# Designing a minibinder against protein-S-isoprenylcysteine methyltransferase

A phenylalanine stands out from one helix of the target, protein-S-isoprenylcysteine methyltransferase from Pseudomonadota, and four side chains of the starting binder gather around it. That binder is a 67-residue protein with two helices. All structures and binding outcomes described here are computational estimates, and none has been measured.

Target sequence: MRFLETRIPAPFVAIAIAAGMWLLPRAQALPDAIDVLRLATIDLSMNLSAVVALAAFAGFWKARTTINPLKPDRASVLVTHGIYRFTRNPMYLSLLLLLVAYASELGSWVAFAGPAVYVVYITRFQIVPEERILASKFGDEFAQYKRRVRRWI

Starting binder: HPPPPGEILSPEERERRLEEAEQEVEDAVEDAFEAIRRGSPEARRAQVAAVLVISEKLDYMYFLANQ

Predicted complex (target, then binder):
């Protein structure tokens, strides 16, 4: 299955999974406490998704702008600060949070298969190949980063 | 918009594509910030769209920066 590695952009994967989730049954008549939890989870997941995405951009931007101007063709960047101190993959995490919000909107337990499939797919076909590239480019620096920070959270 | 596998861009073309992607992300960040400020259900769709753009373009920028 290595031929699928990095071929499909993560947002497209997330959209495809969401489309499949659209076909799943929606919850009916949830108990009040569970419905409150559902609504809180939707709101929290949506807001965290945006915050994580913004933080990921800020971290990348900071890392990119600290490249030594006396070496203008130095293009390699390993981002390890900001939000990247909490997760190695904030971009994929922000999309996961959108799928969690959608699963919560649907309200049935089976809907959370969507986020689970997303995590498995992105780990196998996006994260693992990217880790191989980063390991080859940054060696020990990336190895140390991997020991400090988890792939997801 | 990702380049074909194995394509090596010149340093000048890589920087141009980085600048283009950065502009797209900056626009999406502004959209996301405005959507968060409004906080309405209608703004949530704009928030989702902005997050999708940020995710796609940032992944592309990371690839270009480490090509």
């Amino acid at each position: 299955m290595r031929f699928l590695e990095t071929r499909i952009p993560a947002p497209f994967v997330a959209i495809a999974i969401a489309a499949g989730m659209w076909l799943l049954p929606r919850a009916q008549a949830l108990p009040d406490a569970i419905d409150v939890l559902r609504l809180a989870t939707i709101d929290l997941s949506m807001n965290l998704s945006a915050v994580v995405a913004l933080a990921a951009f800020a971290g990348f931007w900071k890392a990119r702008t600290t490249i030594n101007p006396l070496k203008p063709d130095r293009a390699s960047v390993l981002v390890t600060h900001g939000i990247y101190r909490f997760t190695r993959n904030p971009m994929y995490l922000s999309l996961l949070l959108l799928l969690v919000a959608y699963a919560s909107e649907l309200g049935s337990w089976v809907a959370f298969a969507g986020p689970a499939v997303y995590v498995v797919y992105i780990t196998r076909f996006q994260i693992v190949p990217e880790e191989r590239i980063l390991a080859s480019k940054f060696g020990d620096e990336f190895a140390q980063y991997k020991r400090r920070v988890r792939r997801w959270i | 918009h990702p380049p074909p596998p194995g394509e090596i861009l010149s340093p000048e073309e890589r920087e141009r594509r980085l600048e283009e992607a950065e502009q797209e992300v900056e626009d999406a960040v502004e959209d996301a910030f405005e959507a968060i400020r409004r906080g309405s259900p209608e703004a949530r769709r704009a928030q989702v769209a902005a997050v999708l753009v940020i995710s796609e373009k940032l992944d592309y920028m990371y690839f270009l920066a480490n090509q």

The phenylalanine is target F60, which forms an aromatic patch with F57 and W61. The binder's first helix lies across target L54, F57 and W61 and makes salt bridges to target R64. Its second helix runs from target D43 and M46, past F60, to K137. Each trial edits the working design, meaning the best design so far, and is compared with it. Edits always refer to the binder.

## 1. What does E15K/L18E/L52I/Y62Q do?

It is predicted to weaken binding and is set aside. On the first helix, E15K puts a positive charge where a glutamate pairs with target R64, and L18E adds a negative one nearby. On the second, L52I reshapes a contact with target P11, and Y62Q removes a ring from target F60 and L134. The variant has no reliable modelled placement, and no edit can be singled out.

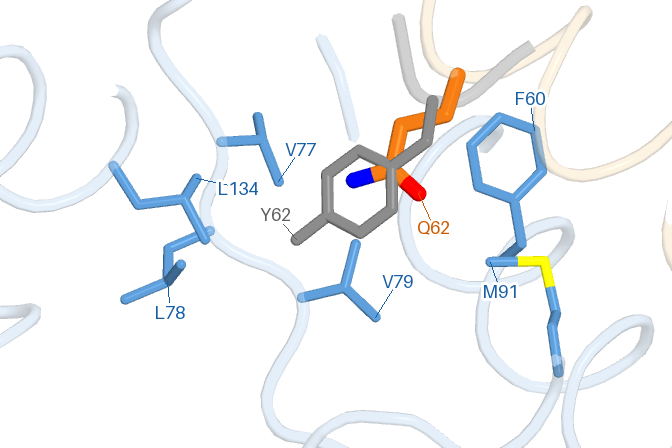
Y62Q is shown with the old side chain in gray, the new one in orange, and target residues including F60, V77 and L134 in blue. In every panel, a dashed line is a polar contact in that particular model; the text counts only contacts that most of the models share.

## 2. How does A65G fare?

A65G is computed to be unfavorable. Near the end of the second helix, A65 rests against target F60 and V77 and shares a backbone hydrogen bond with target S76. The variant's contacts are uncertain, but glycine lacks the methyl group and may also loosen the helix end.

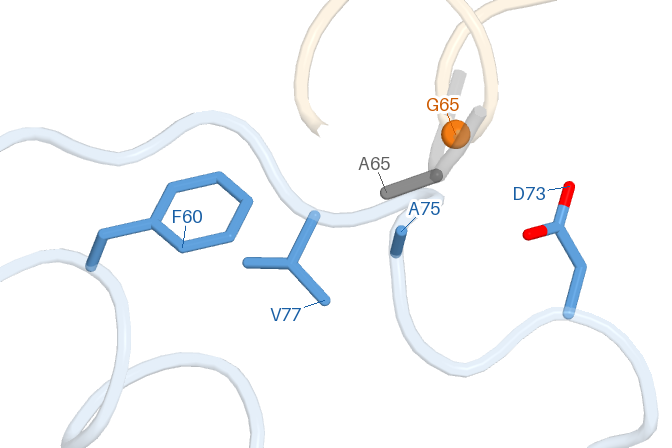
A65G is shown with target F60, D73, A75 and V77.

## 3. What happens with I54Y?

The result is a far poorer predicted binder. I54, midway along the second helix, sits against the small target residue A53. Tyrosine may be too long for such a close approach, although the modelled complex is too uncertain to show a clash.

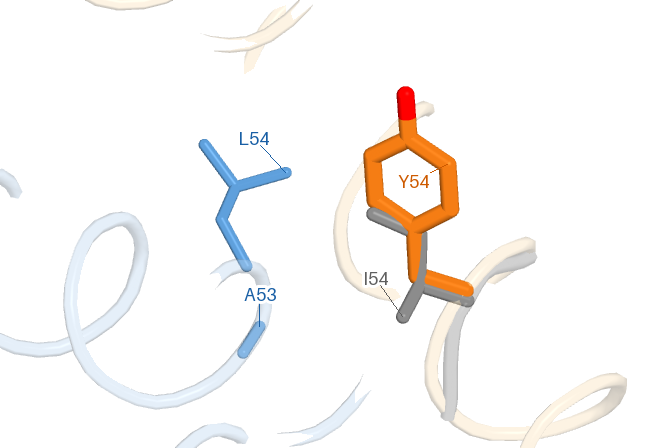
I54Y is shown beside target A53 and L54.

## 4. What is the effect of R14L/I36M/I54Q/S55P?

It is predicted to weaken binding greatly, leaving no dependable binding arrangement. In the working design, R14 grazes target A75, while I36, I54 and S55 meet target A50, A53 and L95, respectively. Proline tends to break a helix, and glutamine brings a polar group to a nonpolar contact. Either could contribute.

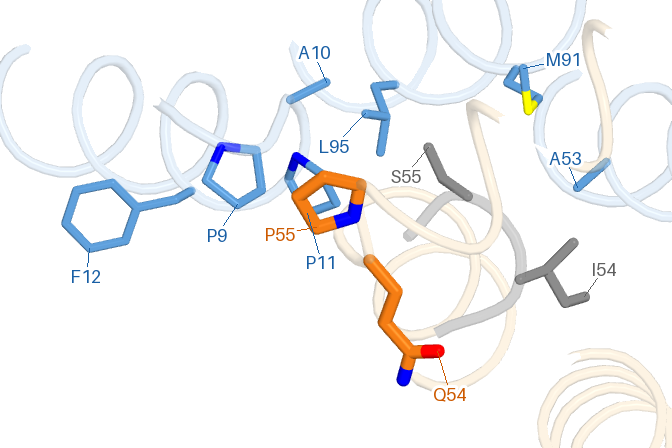
S55P and I54Q are laid onto the earlier design's pose, near target P11, A53, M91 and L95.

## 5. How does L18K/E26Q compare?

This first-helix pair is computed to be unfavorable. L18 lies at the edge of target R64, where a lysine might be repelled. E26 leans on target F57, and glutamine keeps its size while removing its charge. With the variant's position unresolved, the cause stays open.

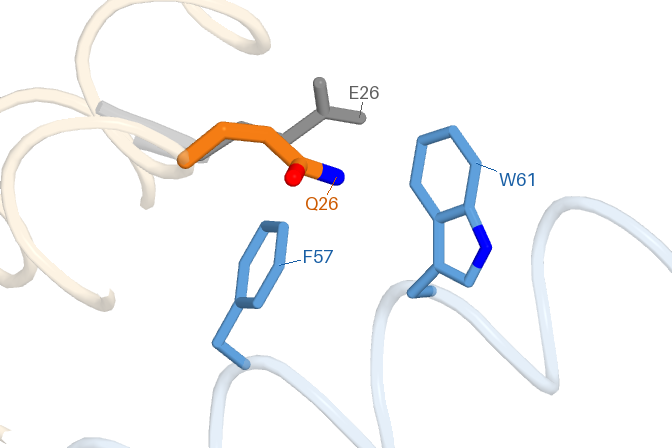
E26Q is shown with target F57 and W61.

## 6. What follows from Y62F?

Y62F is predicted to weaken binding. Y62, late in the second helix, contacts target F60 and L134. Phenylalanine keeps the ring and loses only the hydroxyl, suggesting that this polar tip matters. The contacts do not say why, and the variant cannot be placed reliably.

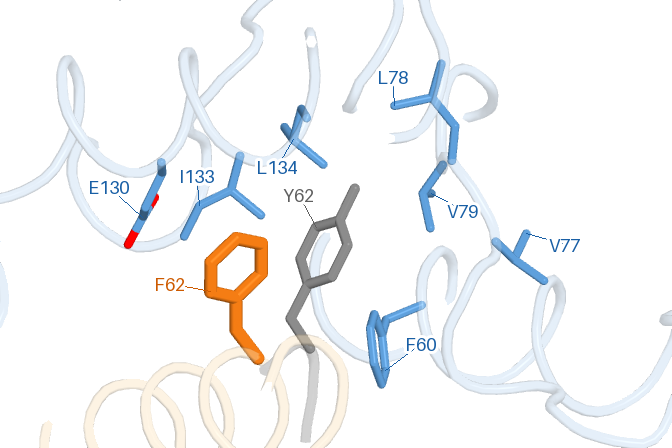
Y62F is shown among target F60, V77, E130 and L134.

## 7. What does D31Y do?

D31Y is predicted to strengthen binding greatly and becomes part of the working design. Neither aspartate nor tyrosine at this first-helix position makes a steady target contact. Elsewhere, binder M61 gains contacts with target F57 and W61. Binder E22 loses its salt bridge to target R64, V29 leaves target F57, and I36 leaves target A50. The edit may alter how the helices sit, but direct contacts do not explain the gain.

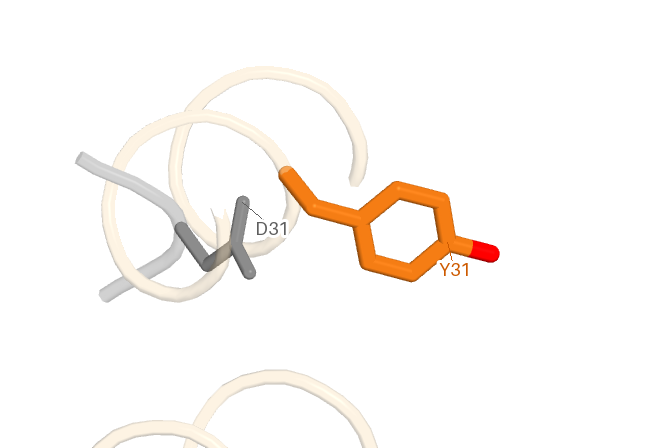
D31Y is shown with no target residue close enough to be drawn.

## 8. How does V25L fare?

It is computed to be strongly unfavorable. V25 on the first helix presses against target F57. Leucine is also nonpolar but reaches farther, so it may crowd the ring. No trustworthy complex emerges to confirm this.

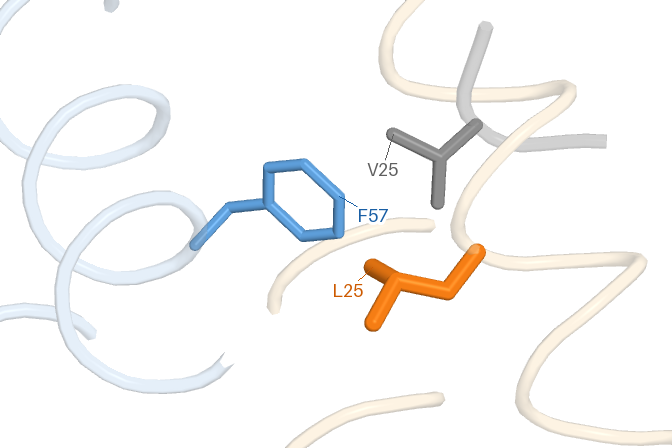
V25L is shown next to target F57.

## 9. What happens with E15Q/L58M?

Predicted binding is essentially unchanged, and the working design stays as it is. Q15 gives up the salt bridge to target R64, while M58 keeps all of leucine's partners, target A56, F57, F60 and M91. A flexible nonpolar chain seems to fit here and the salt bridge may be dispensable, though the two edits could also offset each other.

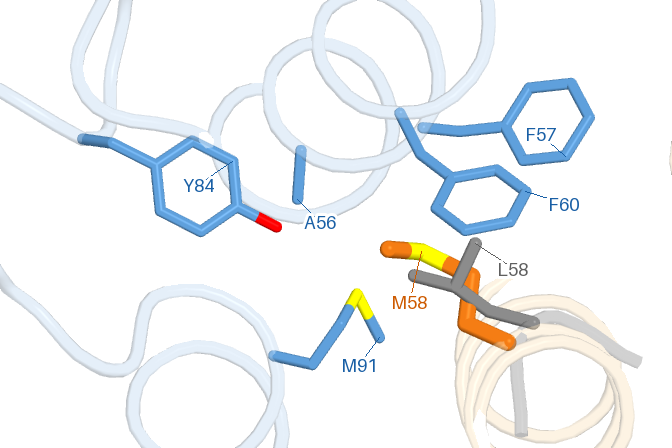
L58M is shown among target A56, F57, F60, Y84 and M91.

## 10. What is the effect of R44F?

R44F makes a poorer predicted binder. Early in the second helix, R44 both lies against target M46 and forms a salt bridge with target D43. Phenylalanine retains only the methionine contact, so the lost charge pair is the likely cost.

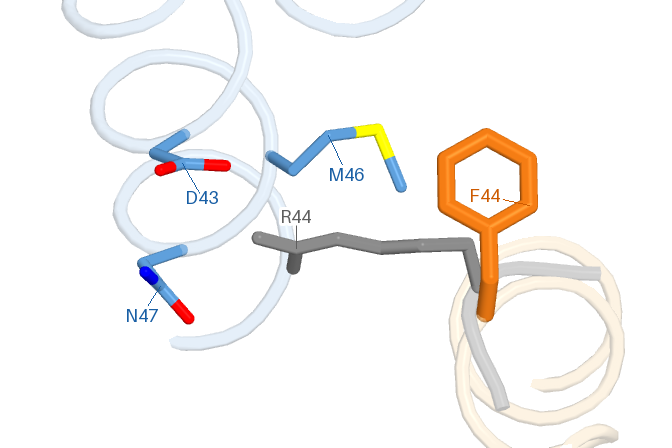
R44F is shown with target D43, M46 and N47.

## 11. How does M61L compare?

It is predicted to weaken binding. M61 on the second helix spans target F57, F60 and W61, whereas leucine reaches only the two phenylalanines. Methionine's longer, unbranched chain appears better suited to covering the whole aromatic patch.

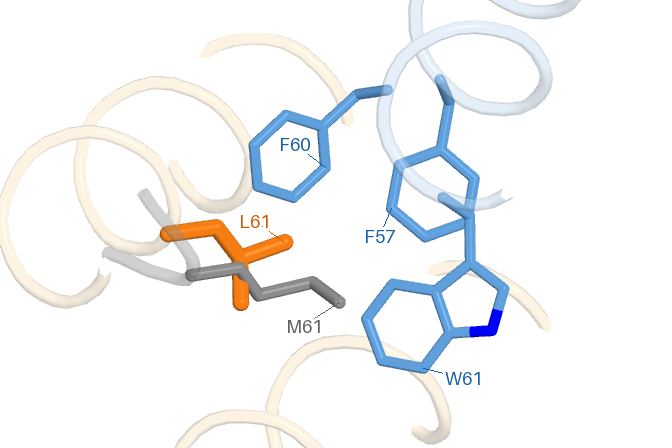
M61L is shown against target F57, F60 and W61.

## 12. What follows from H1Q/E22R?

The pair is computed to be favorable, and both edits are carried forward. Position 1, in the opening loop, has no steady target contact before or after. R22 lies against target F57 and W61, as the glutamate does, and binder Q47 gains a contact with target M46. A positive side chain can interact well with aromatic rings, making E22R a plausible contributor, but it is not tested alone.

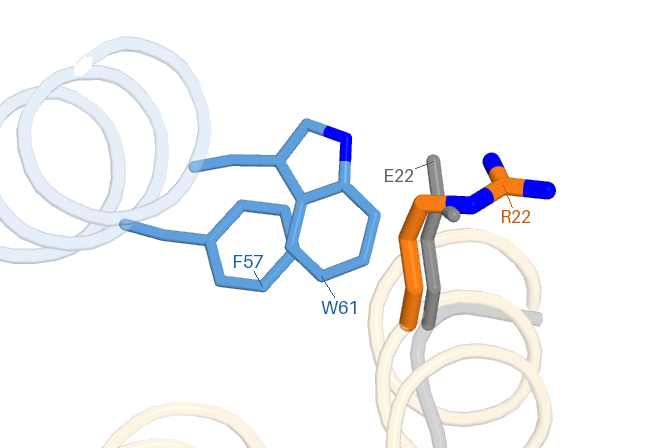
E22R is shown beside target F57 and W61.

## 13. What does R22H/R44Q/E56A/M61Q do?

It gives a much poorer predicted binder with no well-defined placement. R22H and M61Q change two side chains on the target's aromatic patch, R44Q removes the charge paired with target D43, and E56A trims a residue that skims target P11. The losses at 44 and 61 echo trials 10 and 11, though their shares here are unknown.

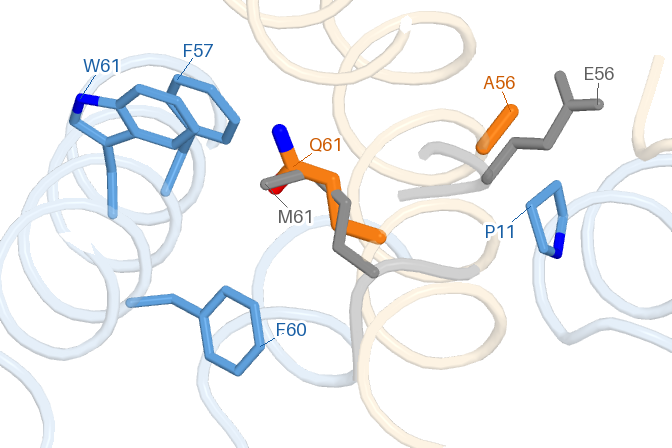
M61Q and E56A are shown with target P11, F57, F60 and W61.

## 14. How does V48I/E56F/A65L/N66Q fare?

These second-helix edits are predicted to strengthen binding, and all four join the working design. I48 keeps target M46 and L98, and L65 keeps target F60, each with a larger nonpolar side chain. F56 settles against target P11 and F12, where glutamate only brushes the proline. Q66 hydrogen-bonds to target K137, which N66 engages through its backbone. Fuller nonpolar coverage may explain the gain, but the credit belongs to the set.

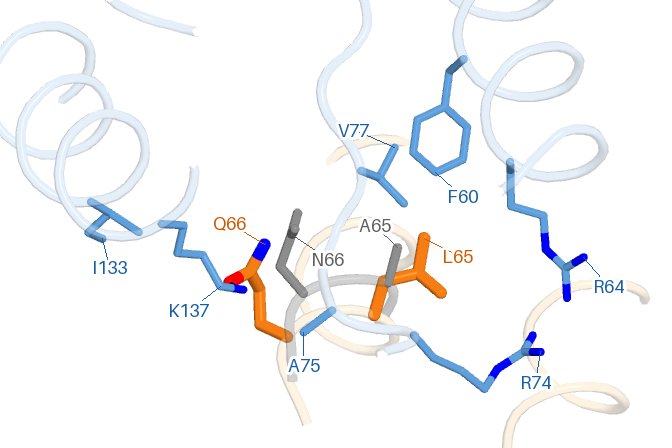
A65L and N66Q are shown near target F60, R64, V77 and K137.

## 15. What happens with R22K/V29L/V51D/L58N?

The combination is computed to be highly unfavorable, and its contacts cannot be established. V51 normally nestles among target A50, A53 and L98, and L58 among target A56, F57, F60 and M91. Burying charged aspartate or polar asparagine there would probably be costly. The milder R22K and V29L, facing the target's aromatic patch and L54, may also play a part.

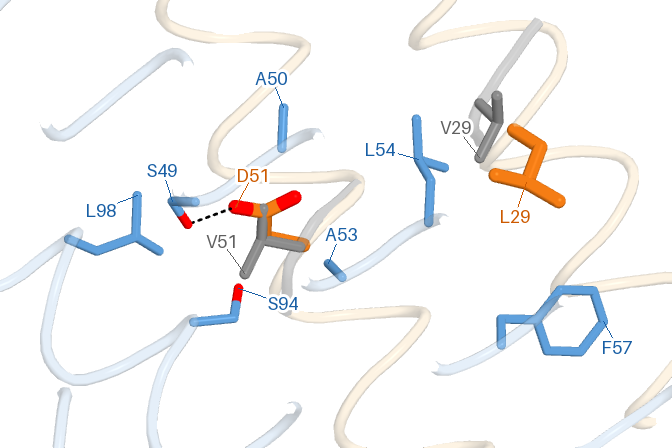
V51D and V29L are shown with target A50, A53, L54, F57 and L98.

## 16. What is the effect of V29A/F33A/I48F/L58F?

It is predicted to weaken binding. On the first helix, A29 still meets target L54, but A33 loses a light touch on it. F48 keeps target L98 and loses M46, while F58 retains leucine's partners. Binder R44 shifts its packing from target M46 to I42, and binder L52 picks up target P11 and I15. Reduced coverage of target M46 may outweigh these additions.

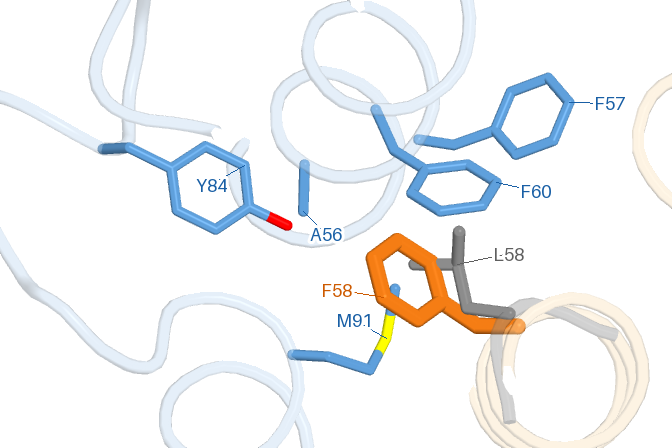
L58F is shown among target A56, F57, F60, Y84 and M91.

## 17. How does E15L/V51M/F56Y/D59N compare?

It is a far poorer predicted binder, without a credible bound arrangement. E15L removes the salt bridge to target R64, and V51M lengthens a side chain facing target A50, A53 and L98. F56Y adds a hydroxyl by target P11 and F12, and D59N neutralizes a residue on the fringe of target P9, A10 and P11. Since trial 9 tolerates losing that salt bridge, crowding at 51 is a more plausible cause, though unproven.

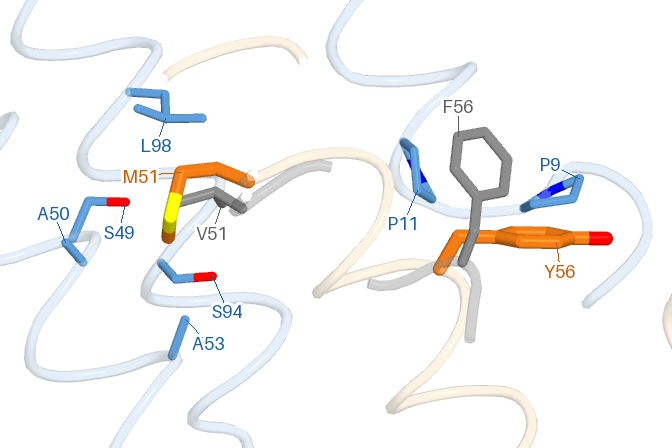
V51M and F56Y are shown near target P9, P11, A50, A53 and L98.

## 18. What follows from L18H/V29I?

This pair is computed to be unfavorable and is not kept. L18 only skirts target W61 and R64, whereas H18 rests against that arginine and hydrogen-bonds to it. I29 keeps the contact with target L54, but binder I54 loses its own, and binder F56 gains target P9. These changes do not clearly explain the result, and they show that a new hydrogen bond need not mean a better design.

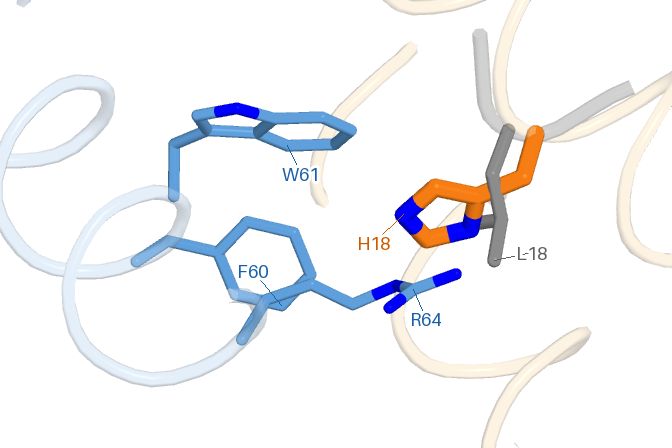
L18H is shown with target F60, W61 and R64.

## The final design

The best design overall carries H1Q/E22R/D31Y/V48I/E56F/A65L/N66Q, from trials 7, 12 and 14. It is a far better predicted binder than the starting design, and its interface is modelled with confidence.

Final binder: QPPPPGEILSPEERERRLEEARQEVEDAVEYAFEAIRRGSPEARRAQIAAVLVISFKLDYMYFLLQQ

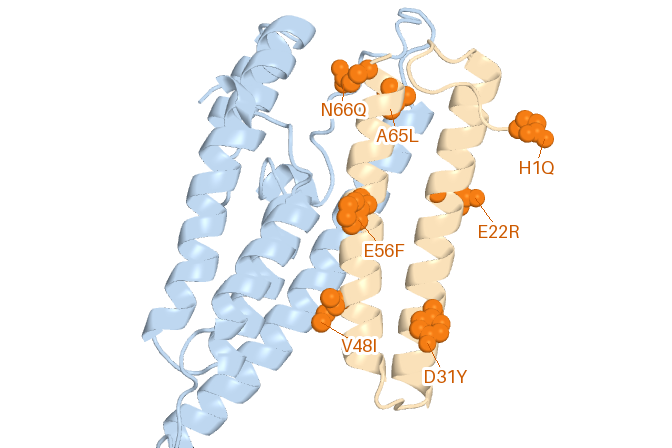
The whole final complex is shown with the target in pale blue, the binder in pale orange, and side chains that differ from the start as orange spheres.

## What this target wants from a binder

The predictions favor close, mostly nonpolar coverage of target F57, F60 and W61. On the binder, that means valine at 25, leucine or perhaps methionine at 58, methionine at 61 and tyrosine at 62. Arginine at 22 and leucine at 65 also meet this patch, though each arrives with other edits.

Along the rest of the second helix, the predictions favor compact aliphatic residues at 51 and 54, opposite the target's alanines. The best design also has isoleucine at 48 on target M46 and L98, and phenylalanine at 56 on target P11 and F12. Polar contacts flank this stretch: arginine at 44 pairs with target D43, and glutamine at 66 bonds to target K137. Tyrosine at 31 is strongly favored despite having no steady target contact.

The predictions argue against extra bulk at binder positions 25 and 54, glycine at 65 and losing the charge at 44. On the less direct evidence of combined edits, they also discourage proline within the second helix and polar side chains at 51, 54, 58 or 61. Even conservative edits such as V25L, M61L and Y62F are computed to be unfavorable, so a side chain's exact shape and chemistry deserve as much attention as its general class.